Substitutions in a minibinder against an IraD/Gp25-like domain-containing protein

The target is an IraD/Gp25-like domain-containing protein from Gammaproteobacteria.

Target sequence: MQGMNNETGKVIDSVSHLKQSIIDIITTPIGSRVMRRDYGCGLFSLIDSPVNATLIAGIRTSVIEALDRYEPRVKVRKVEVNSIESGVISISLEALYLLENRMFTLEDLKVEQR

Starting binder: NNAGNYFSGLEVVYMANQYALLLRTEEDKEKLYEVAREYFEEHMNSQGEITVDEMTALIRLMRRTVRRLQQ

In silico complex, binder last:
């Protein structure tokens, strides 16, 4: 049916679209889309919070919740908060593309205030 | 520490608190907290942690519980 190179190229293209969708979800504050008021991620209410373990927990769980709700093609496998600086949160994640059973990563995803 | 793919009671409490905000009465909030606590206690490992899969399942369980309590 298909060669390894074709499959590899196709998987890379598919993952690029998944990454773009994930970035869009995580960087969209809930309530900010006129046609989809419930769409987005809840971590924006956390941006000005004191930096502590509770904040880290909130960021990590908000990402999982948003992706579980709005990106059904992936299963999140790992969420790390890399840094929190002056209104910018850096996140790395590992996810499984369910259709192709392939792992991929998003490194240094930055989330900022508007 | 495999912090990236494991979750502790801190994450569970955080998310339970967020879902509890959607409930009107303290009685309903208490029902949600009990569901989350029972799940966490049943599934946590010897380090007091659950996997990312278990955390995702718990989030789904809490979402369903809120819908039921809002009826």
């Amino acid at each position: 049916m298909q060669g390894m190179n074709n499959e590899t190229g196709k998987v890379i293209d598919s993952v690029s679209h998944l990454k773009q969708s994930i970035i869009d979800i995580i960087t969209t504050p809930i309530g900010s889309r006129v046609m989809r008021r419930d769409y987005g991620c809840g971590l924006f209410s956390l941006i000005d919070s004191p930096v502590n373990a509770t904040l880290i927990a909130g960021i990590r769980t908000s990402v999982i919740e948003a992706l579980d709700r709005y990106e059904p093609r992936v299963k999140v496998r790992k969420v790390e908060v890399n840094s929190i600086e002056s209104g910018v949160i850096s996140i790395s994640l590992e996810a499984l593309y369910l259709l192709e059973n392939r792992m991929f990563t998003l490194e240094d995803l930055k989330v900022e205030q508007r | 520490n495999n912090a990236g793919n494991y979750f502790s009671g801190l994450e569970v409490v955080y998310m339970a608190n967020q879902y509890a905000l959607l409930l009107r009465t303290e009685e309903d909030k208490e029902k949600l907290y009990e569901v989350a606590r029972e799940y966490f206690e049943e599934h946590m490992n010897s380090q007091g942690e659950i996997t990312v899969d278990e955390m995702t399942a718990l989030i789904r369980l809490m979402r369903r519980t809120v819908r039921r309590l809002q009826q």

Nothing here was measured: every structure and every effect on binding is a computed prediction.

The first variant carries R63K, in binder helix 3, where the arginine forms a salt bridge with target D68 near the like-charged target R69. Binding-wise, it is predicted to be unchanged, so the starting design remains the running best. Lysine stays near R69 but loses the bridge, which therefore seems dispensable.

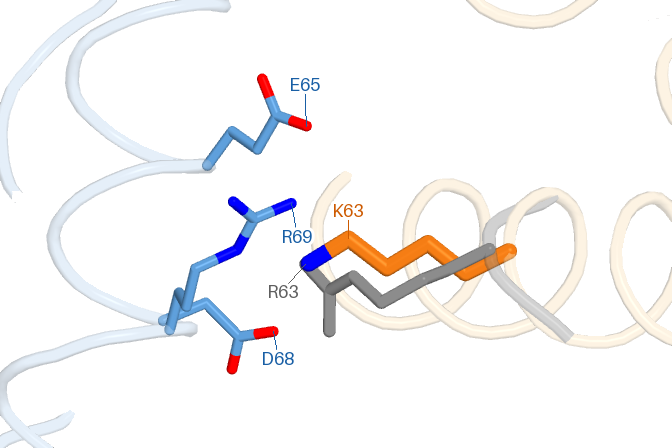
R63K beside target E65, D68 and R69, with the old side chain gray, the new one orange and target residues blue. In every panel, a dashed line is a polar contact in that particular model; the discussion ignores those that don't recur across predictions.

R60F replaces another helix 3 arginine, which lies against target D68 and pairs with its charge. The model has this substitution lowering affinity. Phenylalanine finds no lasting contact, suggesting that this bridge to D68 matters more than the one from binder R63.

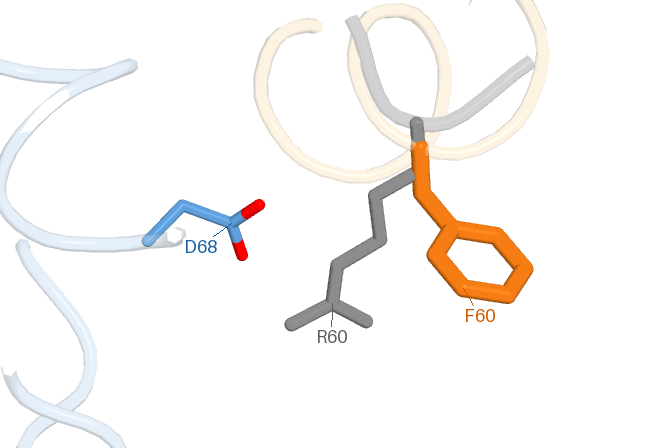
R60F with target D68.

N5P and V52T change a binder loop residue resting on target K78 and a helix 3 residue resting on target R77. With both, the complex is expected to be about as stable as before. Proline keeps the K78 contact, while threonine adds target V76 and a hydrogen bond to the R77 backbone, without evident net benefit.

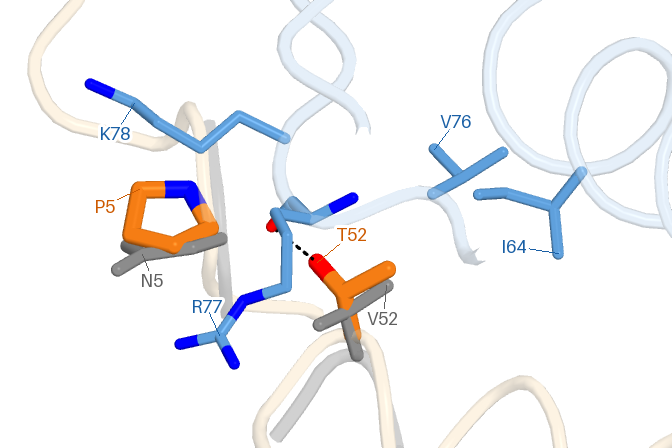
V52T and N5P with target I64, V76, R77 and K78.

M15I alters a binder helix 1 methionine that lies across target T61 and E65. Predicted affinity stays about where it is. Isoleucine retains only E65, but binder M55 now meets T61, perhaps compensating.

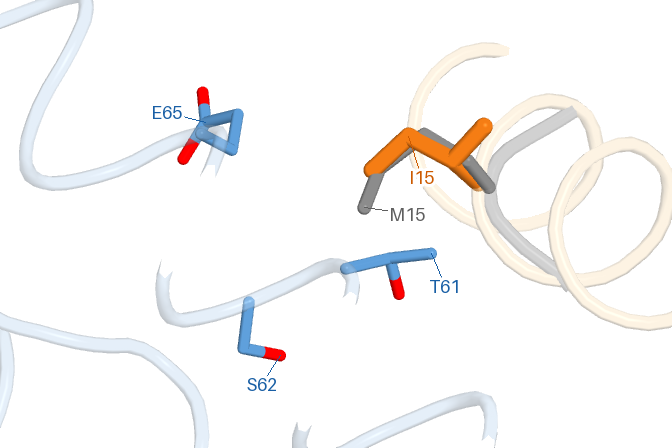
M15I with target T61, S62 and E65.

N5E puts an acid in place of the binder asparagine beside target K78. Relative to the running best, it is likely neutral for binding. Glutamate touches the lysine without forming a salt bridge, so the opposite charges apparently bring little.

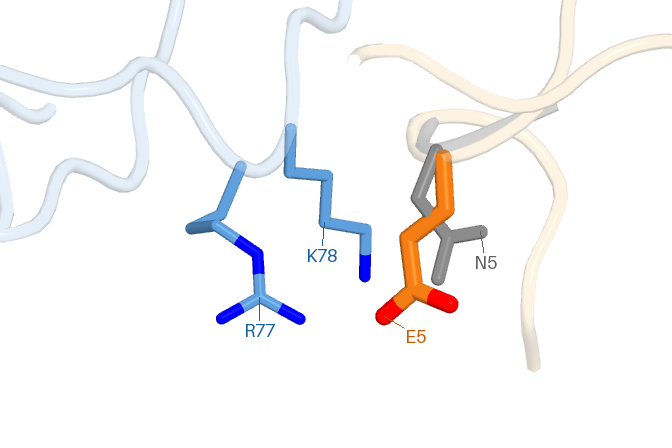
N5E with target R77 and K78.

A3K and M55Y replace a binder loop alanine with no steady target contact and a helix 3 methionine that grazes target T61. The prediction shows no real departure from the running best. The lysine only brushes target R60, while the tyrosine leans on T61 and hydrogen-bonds to it. Why this brings no gain is unclear.

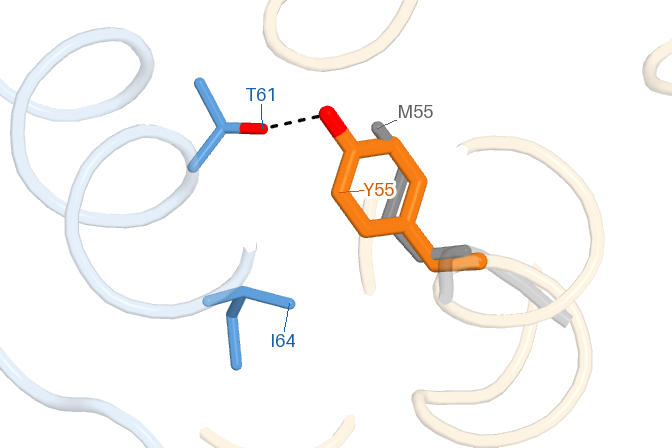
M55Y with target T61 and I64.

E11Y removes a binder helix 1 glutamate that sits against target A57 and T61 and forms a salt bridge with target R60. Predicted binding is severely impaired, and the model cannot place the binder reliably. Losing the charge pair and crowding a ring against the target helix are both plausible causes.

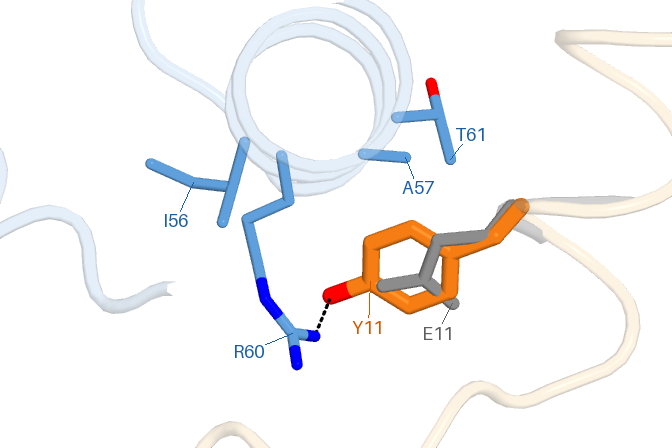
E11Y with target I56, A57, R60 and T61.

E11R and D53T remove that same glutamate and the helix 3 aspartate that pairs with target K75. Together they sharply lower predicted affinity, leaving no trustworthy arrangement of the complex. An arginine facing target R60 would probably be repelled, though the loss of D53 may also contribute.

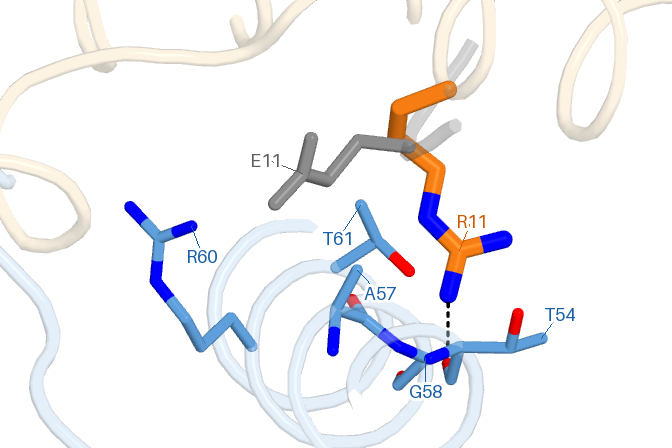
E11R with target T54, A57, G58, R60 and T61.

Y14F and E26P change a binder helix 1 tyrosine lying against target L46 and G58 and a helix 2 glutamate with no steady target contact. The modelled complex is about as stable as before. Phenylalanine keeps both neighbours and proline engages nothing, so the ring at position 14 appears sufficient without its hydroxyl.

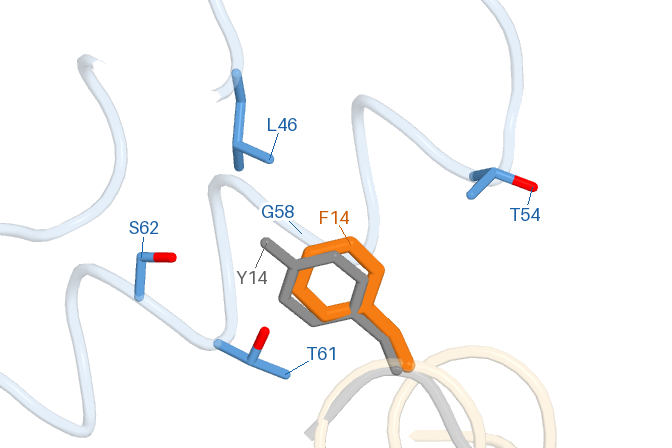
Y14F with target L46, T54, G58, T61 and S62.

Y6G accompanies E11R in the next variant. Binder Y6 hydrogen-bonds through its backbone to target R60, the salt-bridge partner of binder E11. Affinity is expected to fall steeply, and no dependable binding mode emerges. Glycine may loosen the loop, but every variant lacking E11 fares this badly, making that loss the likelier cause.

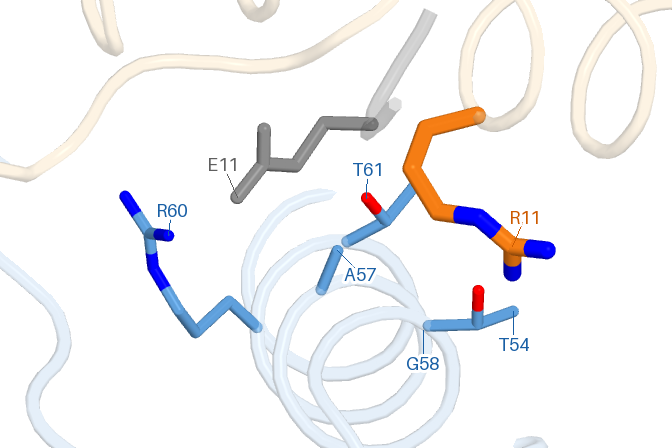
E11R, from the variant with Y6G, beside target T54, A57, G58, R60 and T61.

L10F and V52L enlarge a binder helix 1 leucine touching target A53, T54 and A57 and the valine touching target R77. The pair is predicted to be detrimental to binding. L52 spreads across target I64, V76, R77 and K78, whereas F10 only skims T54 and A57. The ring may fit poorly on those small residues, though neither substitution is tested alone.

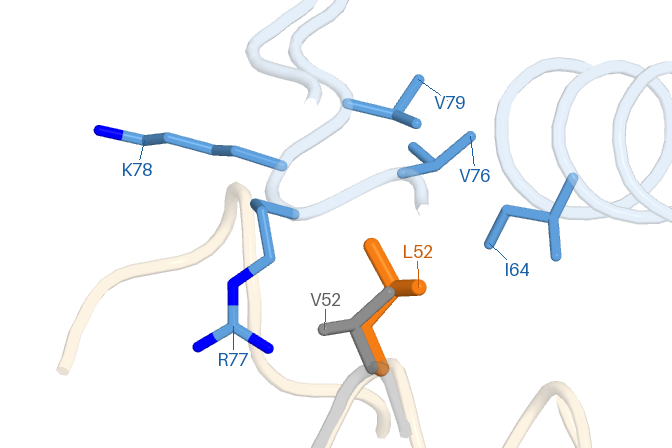
V52L with target I64, V76, R77, K78 and V79.

N5W and R60N replace the binder asparagine beside target K78 and the arginine paired with target D68. Computed affinity declines from the running best. Tryptophan covers target R77, K78 and E94, while N60 keeps only a hydrogen bond to D68. As with R60F, the missing salt bridge is the probable cost.

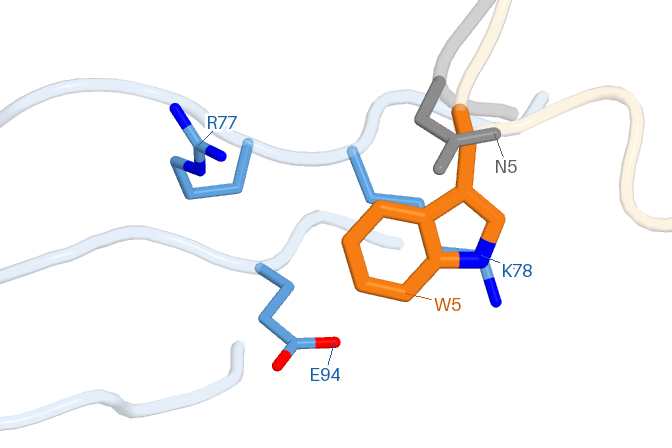
N5W with target R77, K78 and E94.

I59Y changes a binder helix 3 isoleucine nestled against target I64 and E65. Binding is predicted to be impaired. Tyrosine leaves I64 for E65 and D68, and binder R60 no longer lies closely against D68, suggesting that the ring disturbs its neighbour.

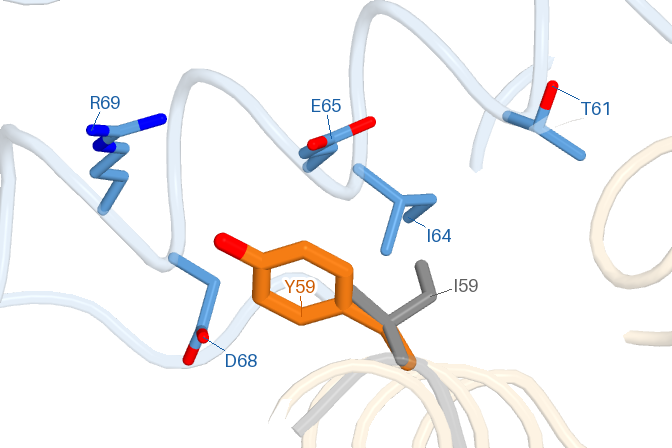
I59Y with target T61, I64, E65, D68 and R69.

N5R and Y19A replace the asparagine beside target K78 and a binder helix 1 tyrosine that touches and hydrogen-bonds to target E65. They raise predicted affinity, and this variant becomes the running best. Arginine stays against K78 despite the like charge and forms a salt bridge with target E94, while alanine gives up E65. The new bridge may help, but so may removing the tyrosine.

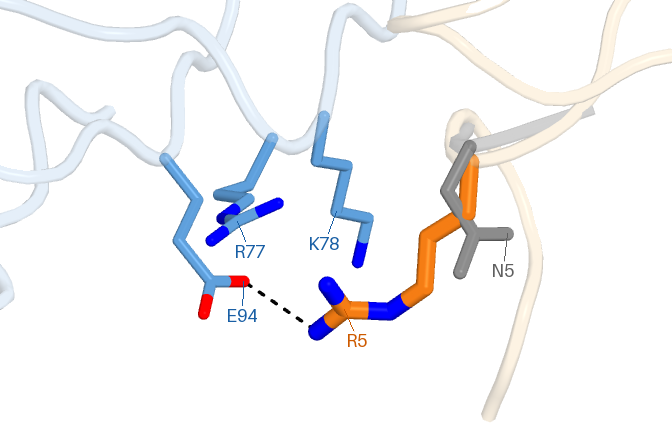
N5R with target R77, K78 and E94.

V13A and M55F change a binder helix 1 valine with no steady target contact and the methionine grazing target T61. The complex is predicted to be more stable, and both are carried forward. A13 makes no lasting contact either, but F55 settles against target T61 and I64. Covering the nonpolar I64, which the earlier tyrosine did not do, could explain the gain, although V13A may share the credit.

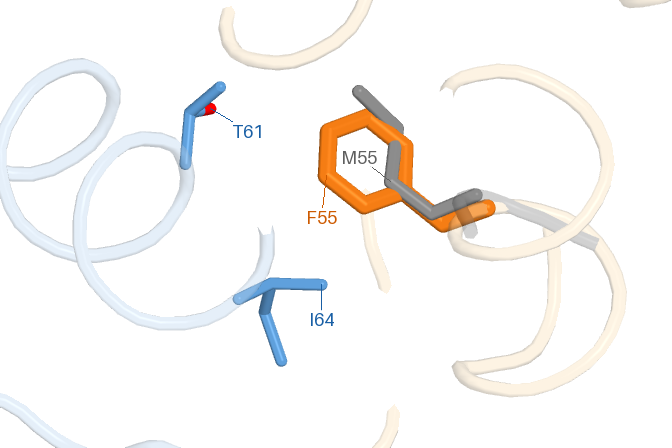
M55F with target T61 and I64.

F7A trims a binder loop phenylalanine that lies against target R60 and I64. Affinity is expected to increase, making this the running best. Alanine only brushes target R60, while binder V52 gains contact with I64 and binder I59 loses it. With F55 now on I64, removing another ring may relieve crowding, so the benefit could depend on that background.

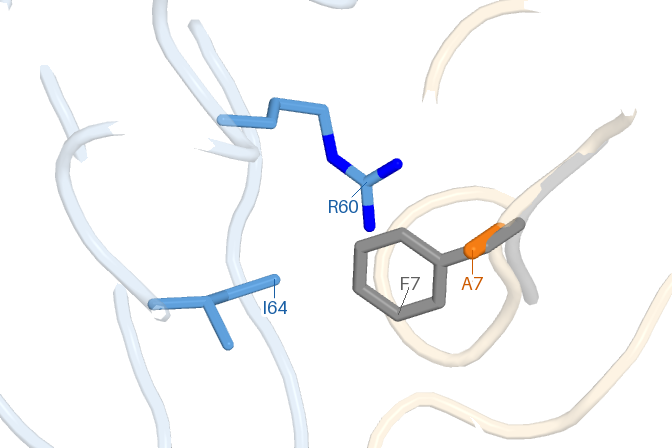
F7A with target R60 and I64.

I59F and R60T replace the binder isoleucine, now touching target E65, and the arginine paired with target D68. Relative to the running best, they are likely very detrimental, and the model finds no convincing placement. A ring at 59 and the loss of binder R60 were each unfavorable earlier, so their costs may combine.

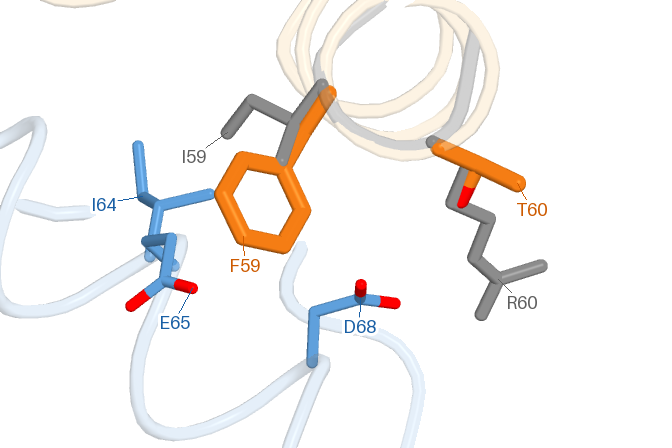
I59F and R60T laid onto the earlier design's pose, with target I64, E65 and D68.

R5A and R63K remove the binder arginine that touches target K78 and bridges to E94, and the one now bridging to target E65 and D68. Predicted affinity is essentially level, and the running best stands. Alanine only skims target R60, R77 and K78, while lysine keeps the E65 bridge. The E94 bridge thus looks nonessential, which weakens it as the explanation for the earlier gain.

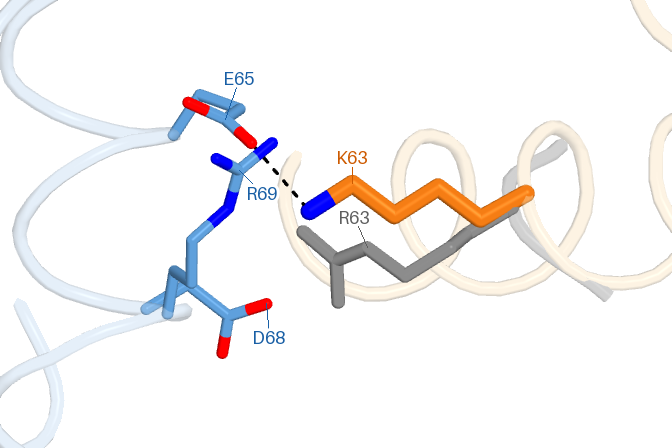
R63K with target E65, D68 and R69.

N2H and L10E change a binder loop asparagine that grazes target E80 and the leucine now resting on target A53. Predicted binding is severely impaired, with no reliable pose to inspect. Placing a charge against a small nonpolar residue is the likelier problem, though the histidine cannot be excluded.

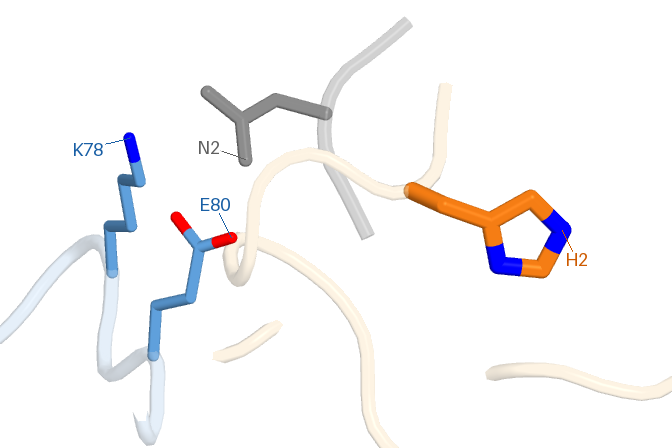
N2H laid onto the earlier design's pose, with target K78 and E80.

The best design overall carries N5R, F7A, V13A, Y19A and M55F. It is predicted to bind far better than the starting design, with a confidently modelled interface.

Final binder: NNAGRYASGLEVAYMANQAALLLRTEEDKEKLYEVAREYFEEHMNSQGEITVDEFTALIRLMRRTVRRLQQ

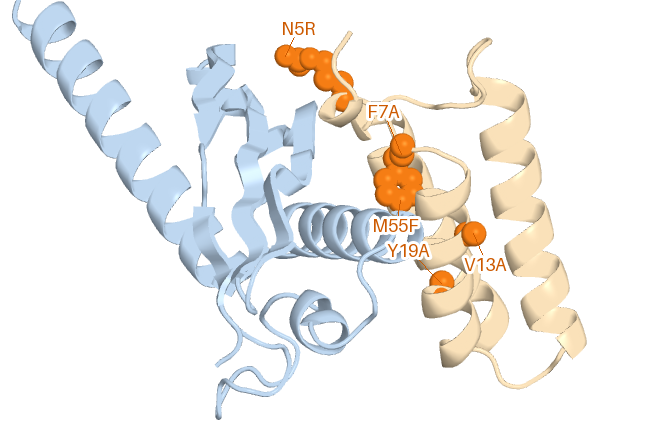
The final complex, with the target pale blue, the binder pale orange and side chains that differ from the start as orange spheres.

Against this target, the predictions most clearly favor a glutamate at binder position 11 facing target R60 and an arginine at binder position 60 facing target D68. Around these, they favor leucine at 10 by target A53, an aromatic ring at 14 over target L46 and G58, and isoleucine at 59 by target E65. Phenylalanine at 55 on target T61 and I64, combined with alanine at 7, appears to suit the middle of the site. The final model also uses backbone hydrogen bonds from binder G4 to target R60 and V79 and from Y6 to target R60, plus salt bridges from binder D53 to target K75 and R77, though none is tested in isolation.

Binder position 5 seems tolerant, 15 accepts isoleucine, 63 accepts lysine, and the tyrosine at 19 is unnecessary. The predictions argue against replacing binder E11 or R60, against rings at 59 and, less certainly, against a ring or an acid at 10. Additional contacts alone do not reliably improve predicted binding.